Nanobody substitutions against GrpE

The target is protein GrpE from Pseudomonadota.

Target sequence: MASDPTAGGAPADMPADADPSLDIPPKPESAAELQQLVDQLQAEKADLQDKQLRALAEAQNVRRRAQQDIEKERKFGIERFARDALSVADNLGRALSALPADLEAVDPALRNVIVGVQATERELQSVLERHGVTRVEALGQPFNAEFHQAMMEVEDSTVPTGTIVQELVPGYLLAGRLLRAAMVAVSKGGPAVRAPSNEN

Starting nanobody, numbered sequentially rather than by an antibody scheme: QLQLVESGGGLVQAGGSMRLSCAASGTNPLPVMGWHRQAPGKQRELVAKIMDDSPSYPDSVKGRFTISRDNTKNTVYLQMNSLKVEDTAVYYCAASKSFLSSEYQWGQGTQVTVSS

Predicted complex (target, then binder):
């Protein structure tokens, strides 16, 4: 809006009704007024640049968090299902462990059923491994409370005290994180060995 | 009742070779068979495992030890090459009728002594 009442030939009294509530910058009439407008626009630009940088930083933080959540779900999203499947694995393994060593003495029709069940267990083991569900190492290992649960102590002087001498229930990991501790029997009364720093 | 009988142990010079055998009772192939060893004053440790026909080994014996099986005789073998004094131990055969069971059977063990 031009506010130069000294312009030749123009009517005086150009309306001074520039609305101060609209905050519309007036048309500059002098170098001083032009410099003020430049300073105002530079301040507004700096403020908008700061707001943009803060918005970009926030967006990067949200994206980083979302990527972390996706990675976690990829690795661990099946945890509840995998945990429930362990009871099926336990029962199937226990049933097959009860079979006689020599199946040739078993009726041929029943033998064919048993072979089918054995193939099913092999496939279940493969499925578990393919989805990141792996066994905890227990037998012959030193007891480690991070992976094992001691259910009983057994006298055995032939191994260092605290050695796992029996695995009662298999333990499992999901993508390296404990899904279920192995339930074990540990030795006592054997030679002392300096224990690792896993005393909790 | 599954029974395991080891054989083939004895005395061998460092750098030498030895083959252990473990015969399992019954005629059906076992899903899991393996070898563990225990040196005096040490923990029993796995040295070889075979699941069906897929062998696995710890780093301490990888490249030197080979596990194999003959399903027609229900027998597992451990070929030990480039033997070292630290391989001196009682070697135990272990087996399971199931991939997923914790019920393993053990043999009586056979002594392997590696002399320098």
């Amino acid at each position: 809006m031009a506010s130069d009442p000294t312009a030749g030939g123009a009517p005086a009294d150009m309306p001074a009704d520039a609305d101060p509530s609209l905050d519309i910058p007036p048309k500059p009439e002098s170098a001083a007024e032009l410099q003020q407008l430049v300073d105002q626009l530079q301040a507004e630009k700096a403020d908008l640049q700061d707001k943009q940088l803060r918005a970009l930083a926030e967006a990067q933080n949200v994206r980083r968090r979302a990527q972390q959540d996706i990675e976690k779900e990829r690795k661990f999203g099946i945890e509840r299902f995998a945990r429930d499947a362990l009871s099926v694995a336990d029962n199937l393994g226990r049933a097959l462990s009860a079979l006689p060593a020599d199946l040739e003495a078993v009726d041929p029709a029943l033998r064919n059923v048993i072979v089918g069940v054995q193939a099913t267990e092999r496939e279940l083991q493969s499925v578990l491994e393919r989805h990141g569900v792996t066994r905890v190492e227990a037998l012959g290992q030193p007891f480690n409370a991070e992976f094992h649960q001691a259910m009983m102590e057994v006298e055995d002087s032939t191994v260092p005290t605290g050695t796992i001498v029996q695995e009662l229930v298999p333990g499992y990991l999901l993508a390296g994180r404990l899904l279920r501790a192995a339930m074990v029997a540990v030795s006592k009364g054997g030679p002392a060995v300096r224990a690792p720093s896993n005393e909790n | 009742q599954l029974q395991l009988v080891e054989s083939g142990g004895g005395l061998v010079q460092a750098g030498g070779s030895m083959r252990l055998s473990c015969a399992a009772s019954g005629t059906n192939p076992l899903p899991v068979m393996g070898w563990h060893r225990q040196a005096p004053g040490k923990q029993r440790e796995l040295v070889a495992k075979i699941m069906d026909d897929s062998p696995s080994y710890p780093d301490s014996v990888k490249g030197r030890f080979t596990i194999s099986r003959d399903n027609t005789k229900n027998t597992v073998y451990l070929q030990m090459n480039s033997l070292k004094v630290e391989d001196t131990a009682v070697y135990y055969c272990a087996a399971s009728k199931s991939f997923l069971s914790s019920e393993y059977q053990w043999g009586q063990g056979t002594q392997v002594t590696v002399s320098s």

All structures and binding outcomes here come from computation, not measurement.

The binder's F99, in CDR3, rests against target E121, R122 and Q125, and its backbone hydrogen-bonds to E121 and R135. Does F99->Y give better affinity than the starting design has? No, predicted affinity is far poorer. No reliable binding pose emerges. Tyrosine adds only a hydroxyl, so the site may not accommodate that group at the tip of a rigid ring. The start remains the incumbent, the best design so far and the basis of the next mutant.

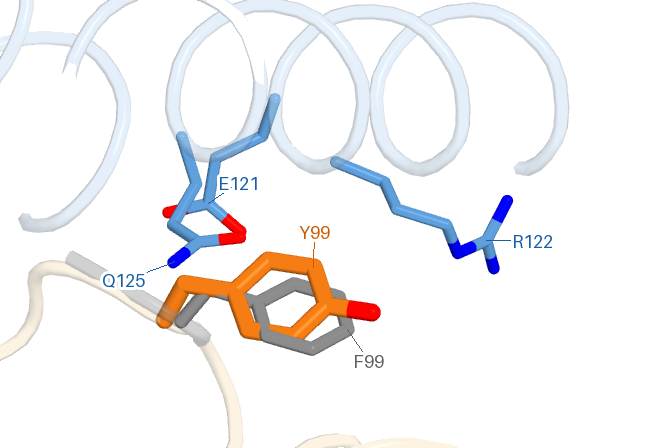
F99->Y overlaid on the incumbent's pose near target E121, R122 and Q125, with the old side chain gray, the new one orange and target residues blue. Each close-up shows one of several predicted models, with close polar atoms joined by dashes; the text follows the consensus of the predictions, so the two can differ.

In CDR1, the binder's N28 hydrogen-bonds to the backbone of target A101 and touches L103. Briefly, what does N28->I do to binding? It is predicted to impair it greatly. The mutant cannot be placed with confidence. Isoleucine removes the hydrogen-bonding amide and branches right beside the backbone, a shape that may suit this loop poorly.

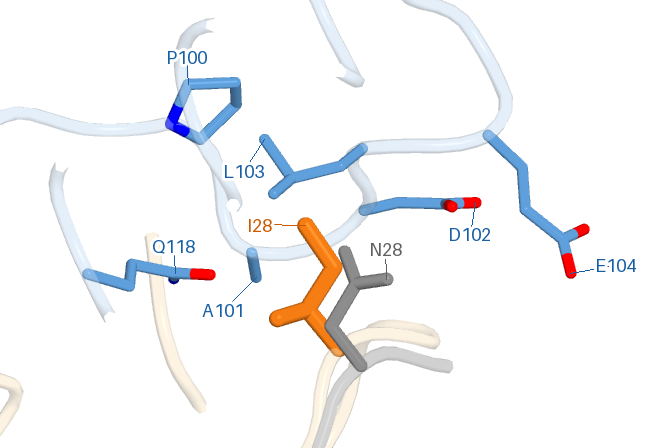
N28->I overlaid on the incumbent's pose beside target P100 through E104 and Q118.

The binder's D52, in CDR2, forms a salt bridge with target R122. Were the binder to carry D52->E, how would it fare? Likely worse than the incumbent. Its modelled position is uncertain. Since the charge is preserved, the extra methylene may put the carboxylate in a less useful place.

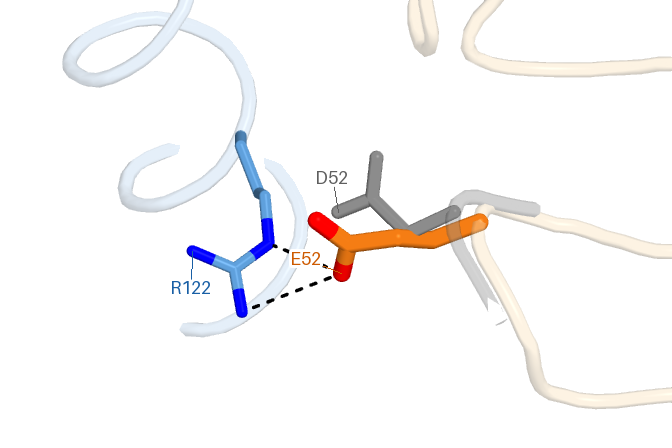
D52->E beside target R122.

The binder's K97, in CDR3, lies against target S97 and L99 and hydrogen-bonds to their backbones. Does K97->R improve on the incumbent's affinity? No, the computed affinity is poorer. There is no dependable pose to inspect, but arginine's broad, flat guanidinium group may fit these backbone oxygens less well than lysine's compact amine.

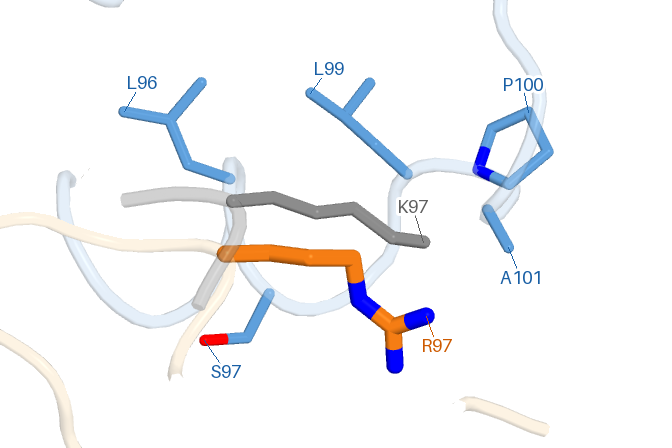
K97->R near target L96, S97, L99, P100 and A101.

Also in CDR3, S101 sits against target G93 and hydrogen-bonds to target S97. What is the effect of S101->T? Predicted binding suffers badly. No convincing complex results. A target glycine lets the binder come very close to this helix, which may leave no room for threonine's added methyl.

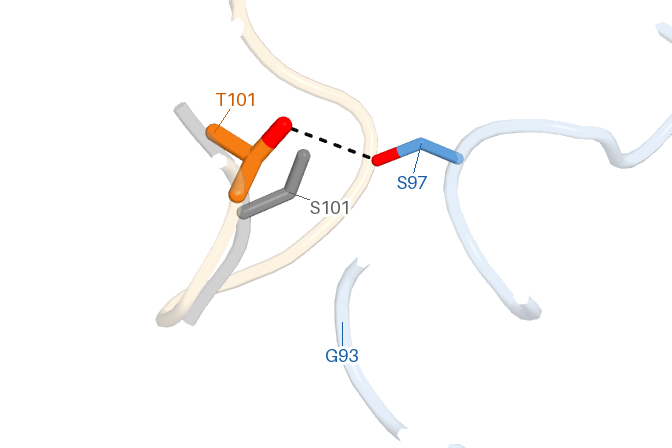
S101->T facing target G93 and S97.

How would the binder fare if that same serine, next to target G93 and S97, underwent S101->Y? Likely worse than the incumbent. Again the placement is unresolved. Crowding is plausible, although size alone cannot be the explanation, because the smaller threonine costs more.

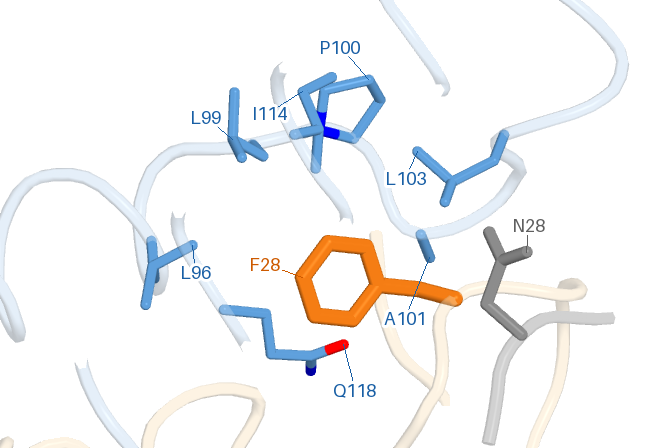
S101->Y among target G93, R94, S97, E167, L168 and P170.

The binder's N28 meets target A101 and L103, while its S96, in CDR3, has no steady target contact. Does N28->F + S96->K give better affinity than the incumbent has? No, predicted affinity is about equal, and neither substitution is kept. F28 nestles against target L99, A101 and L103 and makes a backbone-to-backbone hydrogen bond with A101. The binder's T27 gains bonds to the same loop's backbone, and its L2 reaches target A101. K96, however, brings a positive charge near target R135. Repulsion may cancel improved packing, but the two effects cannot be separated.

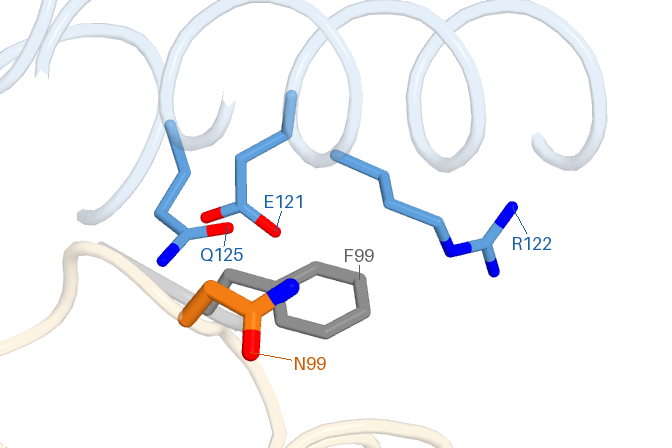
N28->F near target L96, L99, A101, L103, I114 and Q118.

The binder's F99 still lies along target E121, R122 and Q125. What does F99->N do to binding? It is expected to weaken it. The model settles on no clear pose. A short polar amide probably covers less of this helix than the phenyl ring does.

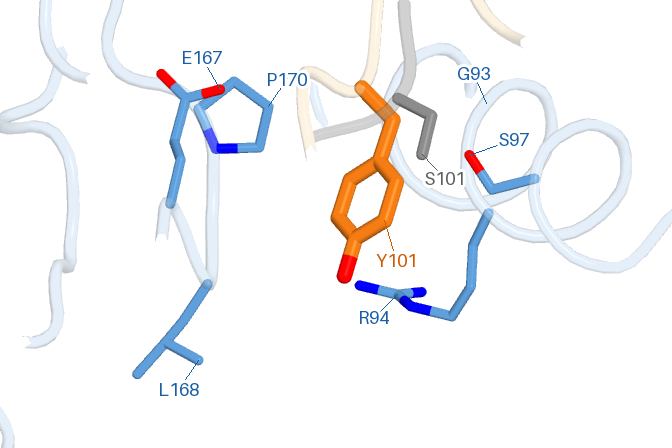
F99->N beside target E121, R122 and Q125.

The binder's S101 touches target G93 and offers its hydroxyl to target S97. Were the binder to carry S101->G, how would it compare? Likely better than the incumbent, which this mutant replaces. The G101 backbone hydrogen-bonds to target R135. Nearby, the binder's S98 now touches target S97, and its S102 bonds to the side chain of target E167 instead of the backbone. Removing the side chain may let CDR3 settle into a better conformation, outweighing the lost hydroxyl.

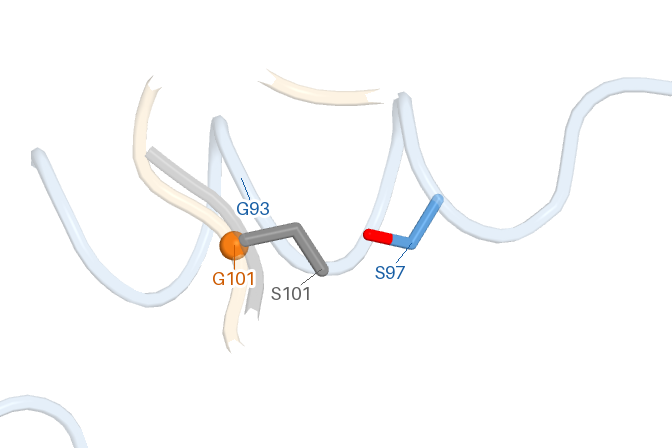
S101->G facing target G93 and S97.

With G101 in place, the binder's F99 contacts target E121 and R122, with a hydrogen bond from its backbone to E121. Does F99->Y raise affinity in this setting? No, modelled affinity is much poorer. Once more there is no trustworthy pose. The repeated result suggests a problem with the hydroxyl itself, whether serine or glycine occupies binder position 101.

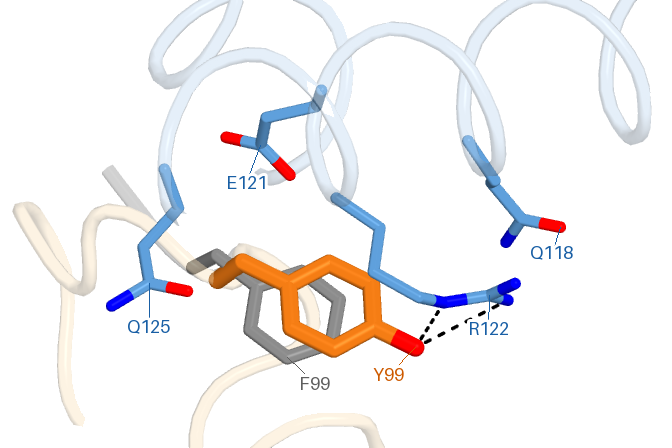
F99->Y near target Q118, E121, R122 and Q125.

The binder's L100, in CDR3, fits among target A89, E121, L124 and Q125, and its backbone bonds to E121 and R135. In short, how does L100->H affect binding? It is predicted to improve it, and H100 joins G101 in the incumbent. Histidine retains the packing with target A89, E121 and Q125 and the backbone bond to E121, while adding hydrogen bonds to Q125 and Y172. The binder's S98 switches its hydrogen bond from target E121 to S97, and its S102 loses touch with target P170. This partly polar pocket seems to reward a ring that both fills space and hydrogen-bonds.

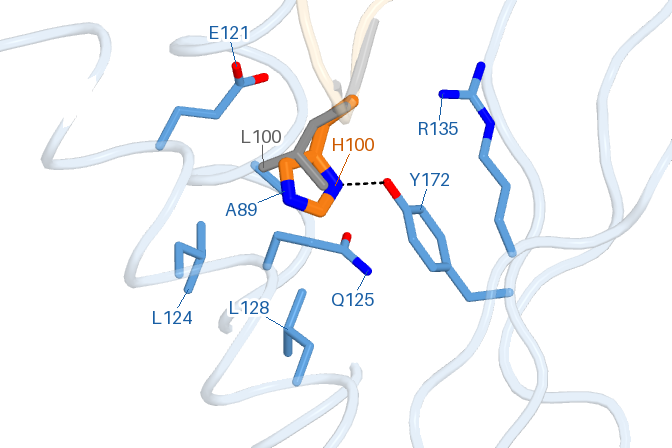
L100->H among target A89, E121, L124, Q125, L128, R135 and Y172.

The binder's S102, in CDR3, touches target E167 and hydrogen-bonds to it. How would a mutant with S102->A fare? Likely on par with the incumbent, so serine stays. Alanine loses the hydrogen bond but rests against target E167 and P170. Either the bond is worth little or the added packing makes up for it.

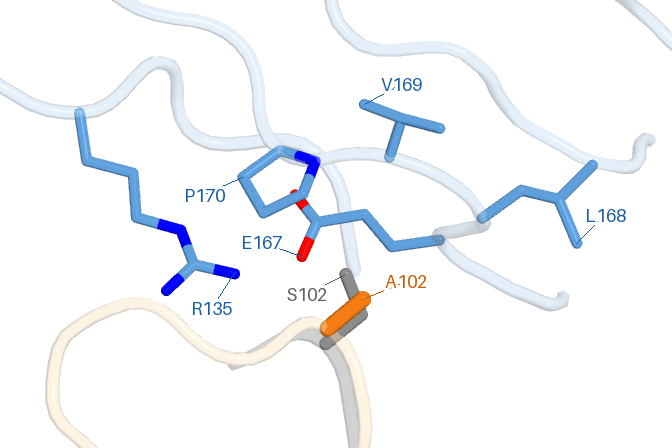
S102->A near target R135 and E167 through P170.

In CDR1, G26 only grazes target A101 and D102, while the binder's G101 bonds through its backbone to target R135. Does G26->I + G101->F give better affinity than the incumbent has? No, computed affinity is far poorer. I26 lies against target A101 and D102, and F101 against target D90, G93, R94 and P170. Other CDR3 contacts appear too, but position 101 loses its bond to target R135, the binder's K49 loses a salt bridge to target E137, and its L2 and R44 lose packing. The added bulk may shift the whole nanobody, though neither substitution can be blamed alone. New contacts need not mean a better fit.

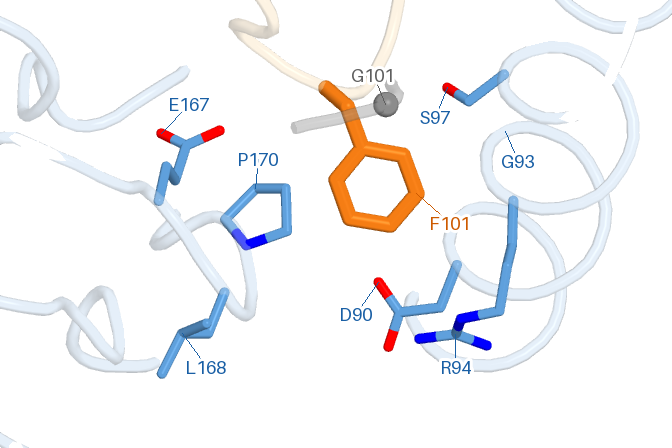
G101->F among target D90, G93, R94, S97, E167, L168 and P170.

The binder's Y104, late in CDR3, leans on target L139. What does Y104->W mean for binding? A large predicted loss. The mutant finds no well-defined position on the target. The wider indole may not fit where tyrosine does, or may disturb the loop's shape.

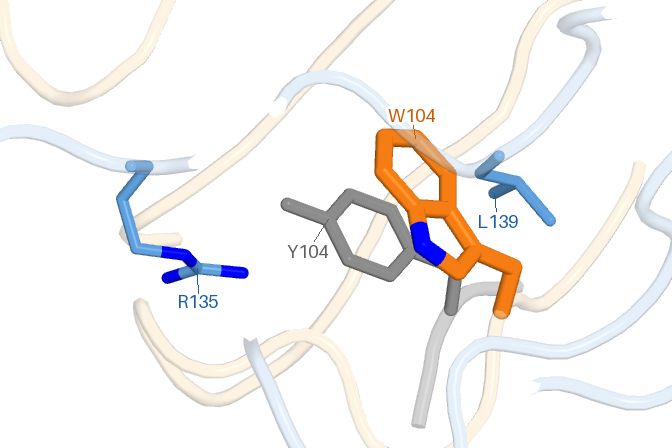
Y104->W beside target R135 and L139.

In the incumbent, F99 covers target E121, R122 and Q125, and its backbone bonds to E121 and R135. Were the binder to carry F99->S, how would it do? Likely far worse. No credible pose is available. Serine could in principle make the same backbone bonds, so this result, like that for asparagine, suggests that side-chain reach matters here.

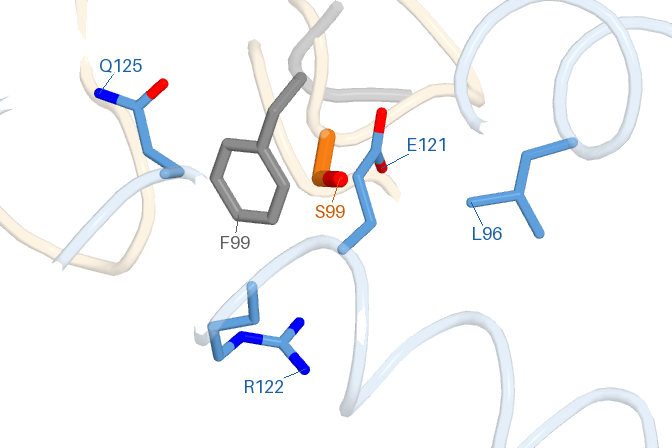
F99->S overlaid on the incumbent's pose near target L96, E121, R122 and Q125.

The binder's N28 now touches only target L103, and its F99 remains against target E121, R122 and Q125. Does N28->L + F99->R improve on the incumbent's affinity? Yes, predicted affinity is far better, and both substitutions are carried forward. L28 contacts target L99, A101 and L103 and pairs backbones with A101, while the binder's T27 gains bonds to the backbones of target A101 and L103. R99 keeps phenylalanine's packing partners and backbone bonds and adds a salt bridge to target E121, despite the like charge of R122 nearby. In the framework, Q43 moves from target P142 and P160 to T163. Leucine, branching farther out than isoleucine, may fit the loop better, and arginine may supply both reach and charge pairing. Their separate contributions are unknown.

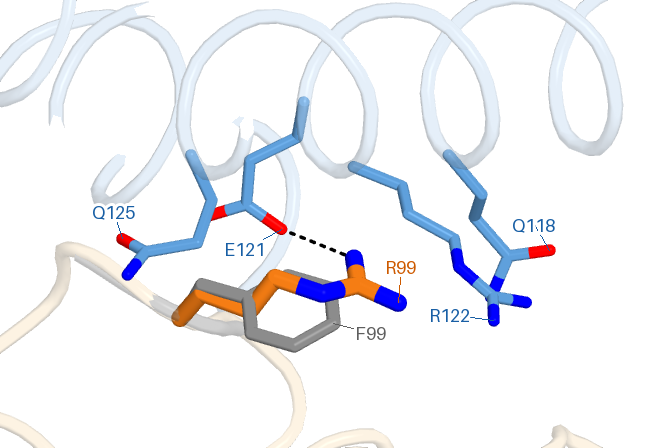
F99->R near target Q118, E121, R122 and Q125.

The binder's R99 pairs with target E121, and its E103, also in CDR3, touches target S97. Briefly, what does R99->H + E103->N do to binding? It is predicted to impair it severely. H99 hydrogen-bonds to target E121 and still touches E121 and R122, but the salt bridge and the contact with Q125 disappear. N103 stays against target S97. Elsewhere, the binder's P29 gains a backbone bond to target Q118, its L46 loses one to target G140, and its M51 leaves target Q125. Losing arginine's reach and charge is a plausible cause, although the other substitution may contribute.

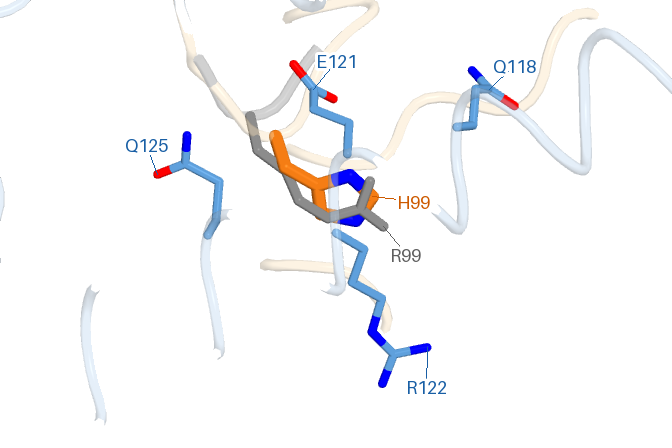
R99->H near target Q118, E121, R122 and Q125.

The binder's H100 is now surrounded by target A89, E121, L124, Q125 and Y172, and hydrogen-bonds to E121 and Q125. How would H100->K fare against the target? Likely much worse than the incumbent. The pose is too uncertain to show why. A flexible lysine probably cannot reproduce the ring's packing and directional bonds, and its charge may be unwelcome near target R135.

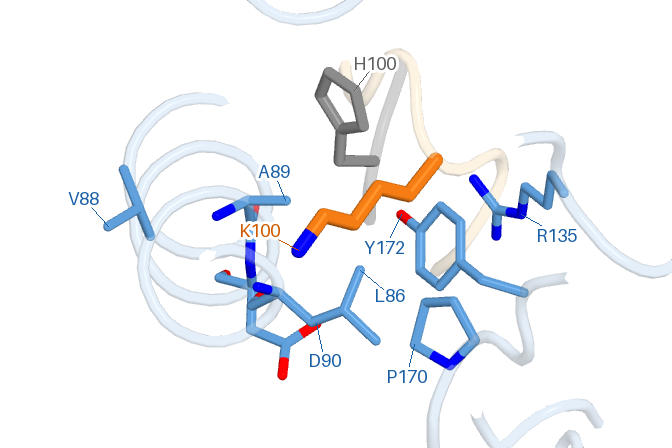
H100->K overlaid on the incumbent's pose near target A89, D90, R135, P170 and Y172.

The best design overall carries N28->L + F99->R + L100->H + S101->G. It has a confidently modelled interface and is predicted to bind far better than the start.

Final sequence: QLQLVESGGGLVQAGGSMRLSCAASGTLPLPVMGWHRQAPGKQRELVAKIMDDSPSYPDSVKGRFTISRDNTKNTVYLQMNSLKVEDTAVYYCAASKSRHGSEYQWGQGTQVTVSS

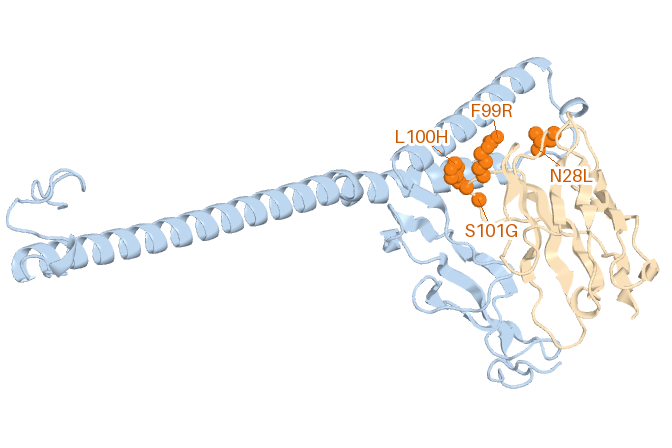
The whole final complex, with the target pale blue, the binder pale orange and the side chains that differ from the start as orange spheres.

Against GrpE, the predictions favor a CDR3 that fits closely to the helices bearing target G93 and E121. At binder position 99 they favor arginine, long enough to pack along the helix and able to pair with target E121, though its gain is seen only together with L28. Phenylalanine is preferred there to tyrosine, asparagine or serine. Position 100 does best with histidine, which packs and hydrogen-bonds around target Q125, less well with leucine and poorly with lysine. Position 101 favors glycine, whose backbone reaches target R135, and every mutant with something larger than serine there loses ground.

In CDR1, the predictions favor a hydrophobic side chain at position 28 against target L99, A101 and L103, with leucine in the best design and isoleucine to be avoided. The binder's T27 bonds to the same target loop, while its K49 pairs with target E137 and its framework meets target L139 through Q141, though these supporting positions are untested. Binder position 102 accepts serine or alanine. The binder's D52, K97 and Y104 are best left alone, since even a similar but larger side chain lowers predicted affinity at each.